User: The site on this target centres on an acidic residue, an aspartate at the end of a helix. What are we working with, and what sits against that aspartate at the start?

Advisor: The target is a putative crossover junction endodeoxyribonuclease from a prokaryotic dsDNA virus, and the sequence may be one domain of it. The binder is a nanobody. No binding experiment stands behind what follows: structures and outcomes alike are computed.
Target sequence: MSKVLRIDCPVVVLIPRKTKEPKKFRVNLNYTNNAHYLEYNKAKKLFKDMVEQILKDTGQDHIKFTKPVDVTAKLYKQSRRRSDKHNFIAANTKFLYDALTELGVLIDDNDDYVKMEVLHETEVDKDNPRVSYVFTERDEV
Starting binder, the first reference: EVQLVESGGGLVQAGESLRLSCAASGSDPIMFRAGWYRQPPGKQREGVAAIFYINFPVYAESVKGRFAISKANAKNTVYLQMNSLRPEDTAVYYCKVTFDGEDYWGQGTQVTVSS

Predicted structure:
Amino acid sequence: MSKVLRIDCPVVVLIPRKTKEPKKFRVNLNYTNNAHYLEYNKAKKLFKDMVEQILKDTGQDHIKFTKPVDVTAKLYKQSRRRSDKHNFIAANTKFLYDALTELGVLIDDNDDYVKMEVLHETEVDKDNPRVSYVFTERDEV
Amino acid sequence: EVQLVESGGGLVQAGESLRLSCAASGSDPIMFRAGWYRQPPGKQREGVAAIFYINFPVYAESVKGRFAISKANAKNTVYLQMNSLRPEDTAVYYCKVTFDGEDYWGQGTQVTVSS
């Protein structure tokens, strides 16, 4: 019986600050490559907390993959401005795979457990920028 | 202290619409996240929809395309627009707000969808 996880992930995380407005952490390679180590680790933890909460809020918190998966990803951009979709999706996917592995949804995120990865054509959704994923468990062990 | 007031439930026919509201008082809980859970008769409470601090909505697969969550930050209010209602949407609907690491729940509002 094939299991499917469908999850939309944000492209921004807000890092709380005690005396100031939350700091906007953009989940893309240009931003993450220039982020301070401590800020990067905090953003990953906050992203994982959001993923866990999203799974609960969408009734998917019981899904555990016990076999390899195939993954599709689709970027919804805030504008029609040209951008490198791989830089957006690669950073977002790394945060998501790490989160799902730590939450026990994926066994691991290496080539043995994440098989096919497909990037769909991008779309514009000004009011809801996101990366939309479908994880499908394979029948093979 | 955060207090939640839910409204908008009721009895409707299949195919009709309802709009649920959840007004928060106290601090600014909408800043972090708000959402809706439901408990169908004889079943456990399940997640329906949530909206995060950056206007990021998520939906259970069973309601995608039919329900829409939104918020009015100026009123500290979260809305759930429920279209194309089905008898299986019958449940007590609970607003949930997460603020500063704490979860706050409304008292629940009954939605009944008759065939």
């Amino acid at each position: 019986m094939s299991k499917v996880l469908r999850i939309d992930c944000p492209v921004v995380v807000l890092i709380p600050r005690k005396t100031k407005e939350p700091k906007k952490f953009r989940v893309n390679l240009n931003y993450t490559n220039n982020a301070h180590y401590l800020e990067y680790n905090k953003a990953k933890k906050l992203f994982k907390d959001m993923v866990e909460q999203i799974l609960k809020d969408t009734g998917q918190d019981h899904i555990k993959f016990t076999k390899p998966v195939d993954v599709t990803a689709k970027l919804y951009k805030q504008s029609r401005r040209r951008s490198d979709k791989h830089n957006f999706i690669a950073a977002n996917t790394k945060f998501l795979y790490d989160a799902l592995t730590e939450l026990g949804v994926l066994i691991d995120d290496n080539d043995d457990y994440v098989k096919m990865e497909v990037l769909h054509e991008t779309e514009v959704d000004k009011d809801n920028p996101r990366v939309s994923y479908v994880f499908t468990e394979r029948d093979e062990v | 202290e955060v207090q939640l007031v839910e409204s908008g439930g009721g009895l409707v026919q299949a195919g009709e619409s309802l709009r649920l509201s959840c007004a928060a008082s106290g601090s600014d809980p909408i800043m972090f996240r708000a959402g809706w859970y439901r408990q169908p008769p004889g079943k456990q409470r399940e997640g329906v929809a949530a909206i995060f601090y950056i206007n990021f909505p998520v939906y259970a697969e069973s309601v995608k395309g039919r329900f829409a969550i939104s918020k009015a930050n100026a009123k500290n209010t979260v809305y759930l627009q429920m279209n194309s209602l089905r008898p299986e949407d019958t449940a007590v609907y609970y607003c949930k707000v997460t603020f500063d690491g704490e979860d706050y729940w409304g008292q629940g509002t009954q939605v009944t969808v008759s065939s």
Numbering simply counts along each chain. The aspartate is target D57. In the starting model, binder R33 in CDR1 forms a salt bridge with it, Y37 hydrogen-bonds to it, V48 pairs with it backbone to backbone, and A50 rests against it. Most other contacts come from CDR2: F52 covers target M50, Q53 and I54, while binder I54 and F56 reach the strand and loop residues around target P10.

User: Compare the first candidate, R to K at position 33 plus I to W at position 54, with the reference: which is predicted to bind more tightly?

Advisor: The reference, by a wide margin in the predictions, so it stays. R33 bridges target D57 and touches Q53; binder I54 sits on target P10 and L14. With both mutations, the model settles on no reliable placement for either new side chain. Lysine keeps the positive charge and tryptophan is much bulkier than isoleucine, so bulk at 54 may be the trouble, but the pair can't be separated.

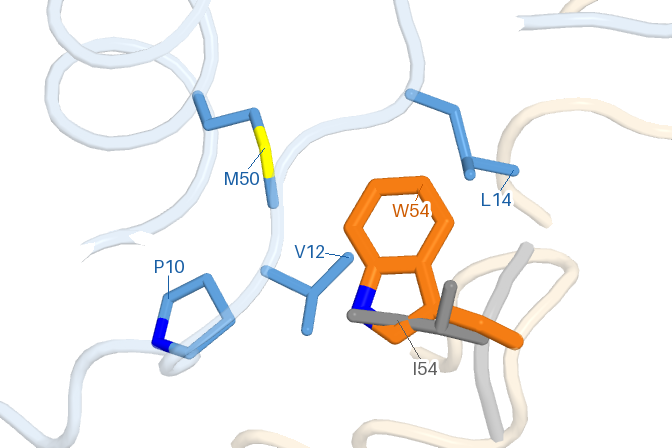
The I to W mutation at binder position 54, laid onto the reference pose, with the old side chain in gray, the new one in orange and target P10, V12, L14 and M50 in blue. Only one of the repeated predictions is pictured each time, with dashes for its possible hydrogen bonds; some don't hold up in repeat predictions, and the text doesn't count them.

User: Does A to K at position 50 do anything to binding at all?

Advisor: Yes, it is predicted to weaken it severely, and the reference is kept. A50, in CDR2, is a small residue lying against target D57. A lysine there has the opposite charge to the aspartate, which sounds attractive, yet the model finds no dependable pose for it. A likely reason is size: a long side chain replaces a single methyl group in the middle of the contact.

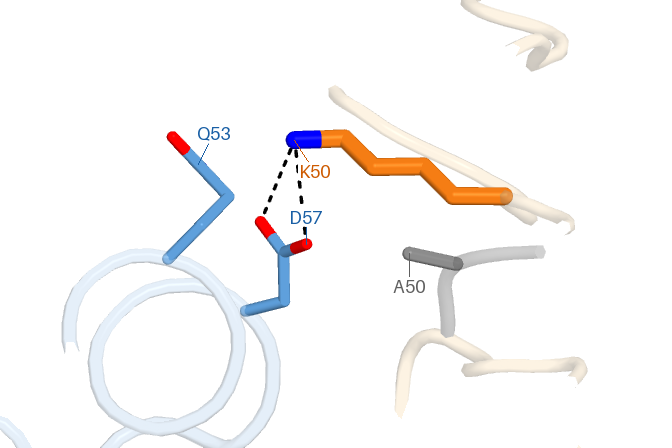
The A to K mutation at binder position 50, with target Q53 and D57.

User: Before I put I to V at position 54 with V to G at position 58 on the order sheet, tell me: is it expected to hurt binding?

Advisor: Yes, binding is expected to suffer badly, so the reference is unchanged. Both residues are in CDR2. Binder I54 covers target P10 and L14, and V58 covers target I54 and T58. Both mutations trim greasy surface, and glycine removes the side chain altogether, which may be why neither position is modelled with confidence. How much each contributes is unknown.

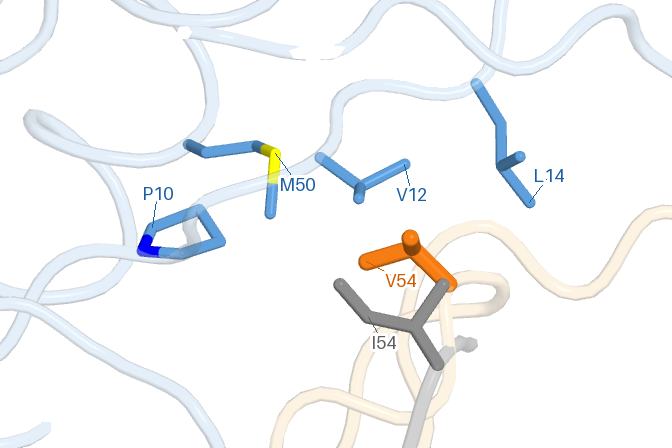
The I to V mutation at binder position 54, with target P10, V12, L14 and M50.

User: What is the expected binding outcome of F to P at position 52, relative to the reference?

Advisor: Likely much impaired; the candidate is dropped. F52 is the CDR2 aromatic that lies over target M50, Q53 and I54. Proline has no aromatic ring to cover that patch, a plausible reason why the predicted interface is no longer well defined.

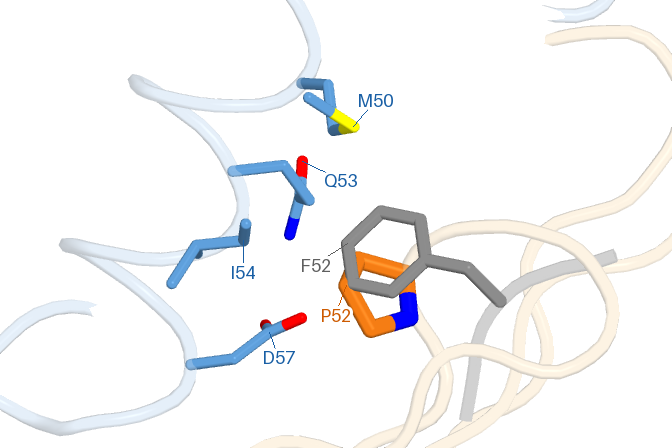
The F to P mutation at binder position 52, with target M50, Q53, I54 and D57.

User: How does F to T at position 52, together with Y to S at position 59, change affinity for the target?

Advisor: It probably lowers it a great deal, and the reference holds. F52 again gives up its ring, this time for a small polar side chain. Y59, near the end of CDR2, makes only a marginal contact with target T58 to begin with. The loss at 52 looks the likelier cause, since F52 has far more contact to lose, but this candidate can't prove it. Neither new residue gets a trustworthy pose.

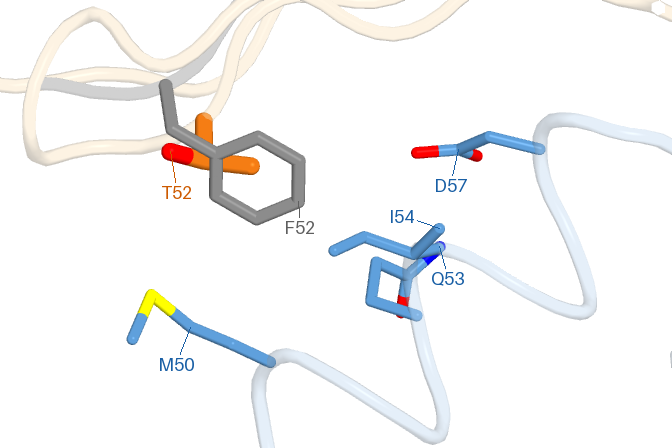
The F to T mutation at binder position 52, with target M50, Q53, I54 and D57.

User: If we introduced V to T at position 58, should we expect the binder to improve?

Advisor: No, expect a steep decline; the reference carries on. V58 rests on target I54 and T58. Threonine is close to valine in size but swaps a methyl for a hydroxyl, so the inferred problem is polarity against a greasy contact. The contacts can't confirm that, because the new side chain has no confident placement.

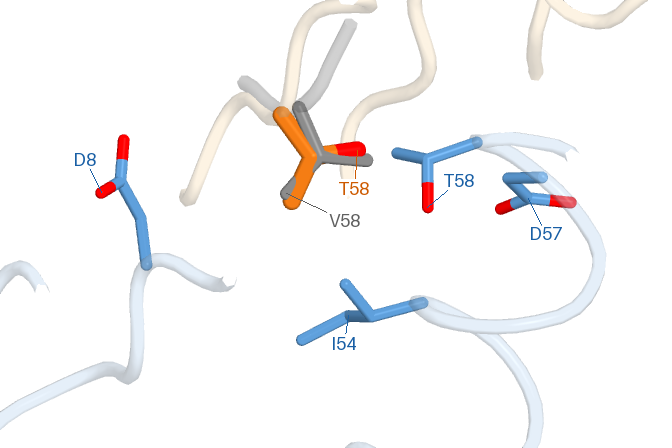
The V to T mutation at binder position 58, with target D8, I54, D57 and T58.

User: Compare the candidate with F to V at position 56 and Y to M at position 59 against the reference: which is predicted to bind more tightly?

Advisor: The reference, again by a large predicted margin, and it remains in place. F56, in CDR2, spans target D8, C9, P10 and R130, whereas Y59 only grazes target T58. Valine is too small to cover as much as phenylalanine, which may explain the loss of a reliable pose. Y59 changes too, so the blame stays shared.

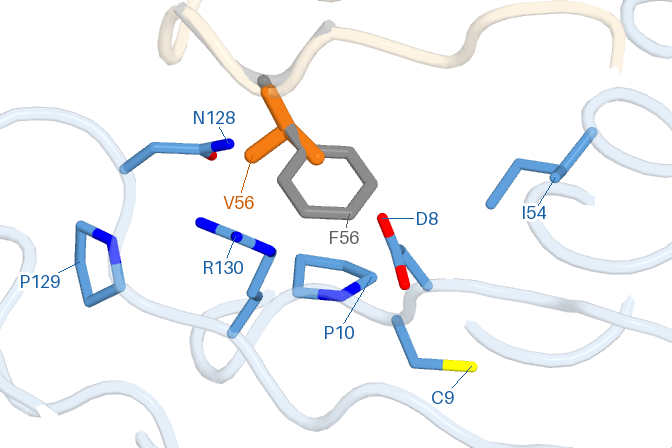
The F to V mutation at binder position 56, laid onto the reference pose, with target D8, C9, P10, I54, N128, P129 and R130.

User: Does F to N at position 52 do anything to binding?

Advisor: Yes, it is predicted to weaken it, clearly though less drastically than the other mutations tried at 52. The reference stays. Here the model does give a picture: N52 just grazes target M50 and loses Q53 and I54. The hydrogen bond from Y37 to target D57, the V48 backbone pairing with D57 and the bond from Y53 to the backbone of target L14 also vanish. Binder I54 picks up target M50, and F56 picks up target I54, without making up the difference. Asparagine is probably too small and polar to replace the ring.

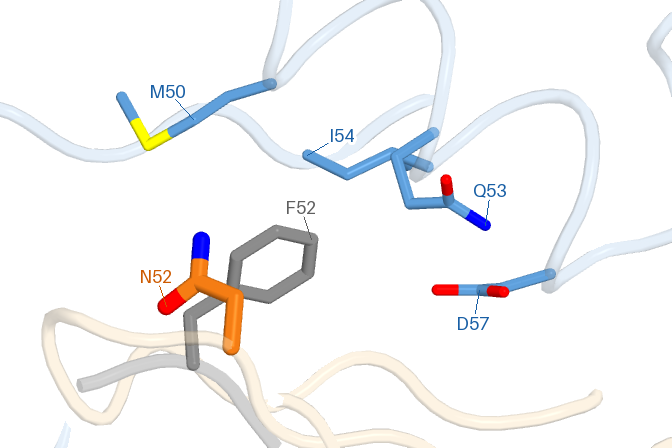
The F to N mutation at binder position 52, with target M50, Q53, I54 and D57.

User: Before A to K at position 50 plus V to H at position 58 goes on the order sheet, is it expected to hurt binding?

Advisor: Yes, severely, so nothing is carried forward. A50 lies against target D57 and V58 against target I54 and T58; neither replacement is placed with confidence. The lysine alone is already predicted to be very damaging, so this pair says little about histidine at 58.

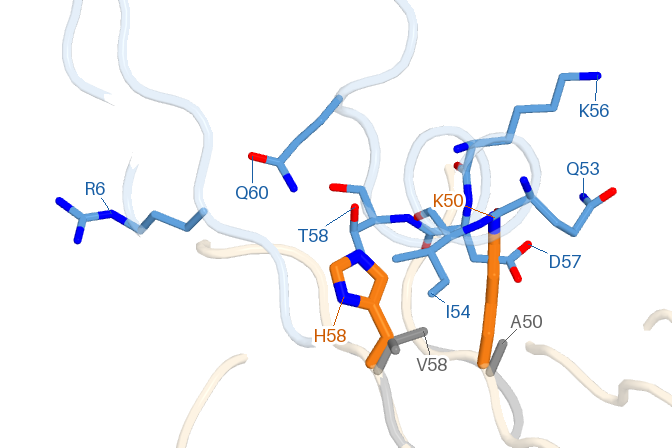
The A to K and V to H mutations at binder positions 50 and 58, laid onto the reference pose, with target R6, Q53, I54, K56, D57, T58 and Q60.

User: Report the expected binding outcome of F to Y at position 52, relative to the reference.

Advisor: Likely improved, and this candidate becomes the new reference. Y52 keeps the coverage of target M50, Q53 and I54, and its side chain adds modelled hydrogen bonds to the backbone of Q53 and I54 and to D57 itself. Next door, Y53 gains target P22 but loses its bond to the backbone of L14. The inference is simple: tyrosine keeps the aromatic ring and adds a hydroxyl that finds polar partners.

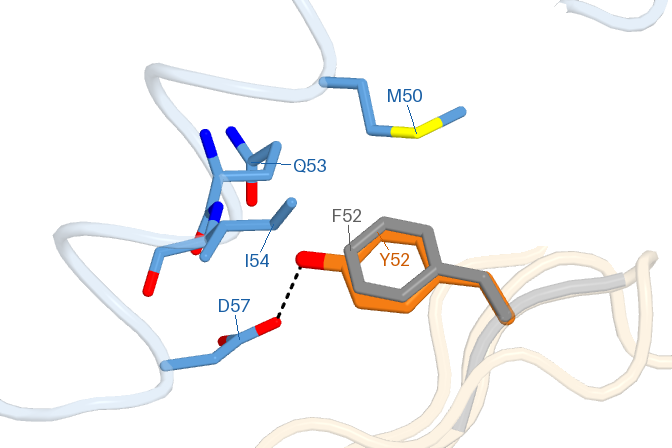
The F to Y mutation at binder position 52, with target M50, Q53, I54 and D57.

User: With Y52 in place, how does Y to F at position 59 change affinity for the target?

Advisor: It probably raises it, so F59 joins Y52 in the reference. The contacts don't explain why. Residue 59 only grazes target T58 both before and after, while Y52 loses its bond to the backbone of Q53 and Y53 loses target P22.

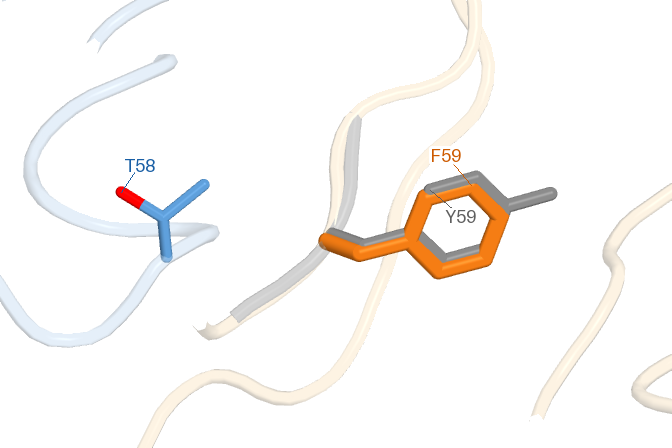
The Y to F mutation at binder position 59, with target T58.

User: If we introduced R to Y at position 33, should we expect the binder to improve?

Advisor: No, expect a large decline; the reference keeps R33. Y33 still touches target Q53 and D57 and hydrogen-bonds to D57, and neighbouring F32 gains target P22. What disappears is the salt bridge. The likely reason is charge: a neutral tyrosine can't match arginine's attraction to an aspartate.

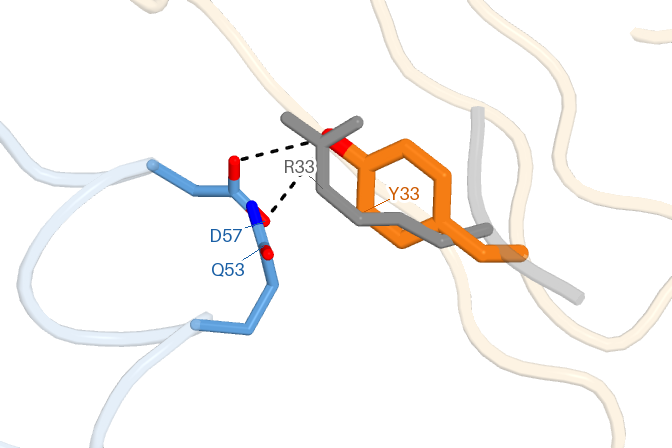
The R to Y mutation at binder position 33, with target Q53 and D57.

User: Compare R to F at position 33 with the reference: which is predicted to bind more tightly?

Advisor: The reference, by far, and it stands. Phenylalanine offers target D57 neither a charge nor a hydrogen bond, and the model has no firm pose for it. That fits the inference drawn from tyrosine: an aromatic ring here is no substitute for positive charge.

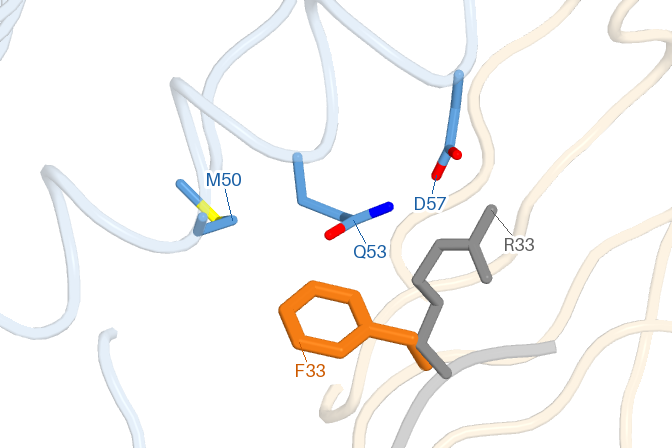
The R to F mutation at binder position 33, with target M50, Q53 and D57.

User: Does A to H at position 50 with V to N at position 58 do anything to binding?

Advisor: Yes, it is predicted to weaken it drastically, and the reference is retained. Histidine is much larger than the alanine beside target D57, and asparagine is more polar than the valine on target I54 and T58. Either could be at fault; neither is confidently placed.

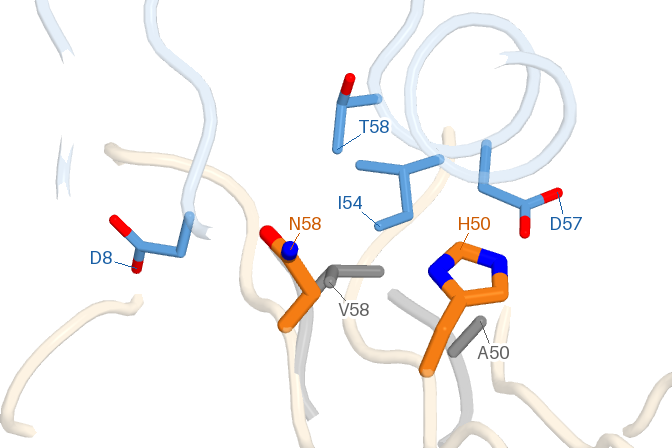
The V to N and A to H mutations at binder positions 58 and 50, with target D8, I54, D57 and T58.

User: Before F to Y at position 32 plus K to S at position 96 goes on the order sheet, is it expected to hurt binding?

Advisor: No, it is expected to help, and both mutations enter the reference. Position 32, in CDR1, has no steady target contact before or after. K96, in CDR3, just grazes target Q53, and S96 loses even that. Meanwhile Y37 gains contact with target K56 and D57, but how the mutations would cause this isn't clear, nor is which one matters.

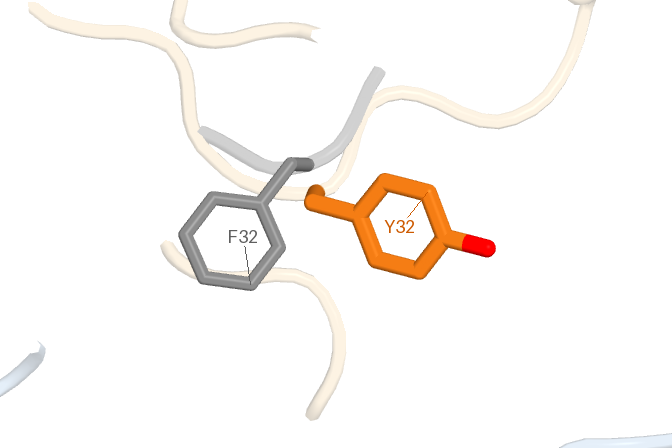
The F to Y mutation at binder position 32, where no target residue is close enough to be drawn.

User: Which design stands at the end, and how does it compare with the start?

Advisor: The last reference is the overall best, predicted to bind far better than the start. It carries Y32, Y52, F59 and S96.
Final binder: EVQLVESGGGLVQAGESLRLSCAASGSDPIMYRAGWYRQPPGKQREGVAAIYYINFPVFAESVKGRFAISKANAKNTVYLQMNSLRPEDTAVYYCSVTFDGEDYWGQGTQVTVSS

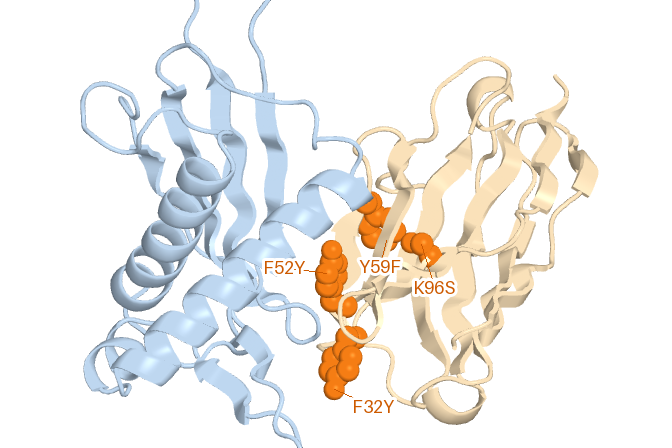
The whole final complex, with the target in pale blue, the binder in pale orange and the side chains that differ from the start as orange spheres.

User: So what does this target want from a binder?

Advisor: The predictions favor an interface built around target D57. At 33 they favor arginine; neutral aromatics do badly, and lysine is untested on its own. Y37 and the backbone of V48 support the same aspartate. Position 50 favors a small residue: lysine fails alone, and histidine fails in a pair.

Position 52 wants an aromatic ring with a hydroxyl, to cover target M50, Q53 and I54 and still hydrogen-bond. Proline and asparagine are poor there, and threonine looks poor in a pair. Position 58 favors valine on target I54 and T58; even threonine is costly, while glycine, histidine and asparagine appear only in failing pairs.

Greasy I54 and F56 on the binder cover the area around target P10 and seem worth keeping, though their replacements were never tested alone. At 59, phenylalanine is favored for reasons the contacts don't show. Y32 with S96 helps as a pair, so neither should be credited alone. The things to avoid, then, are losing the charge at 33, adding bulk at 50, losing the ring at 52 and adding polarity at 58.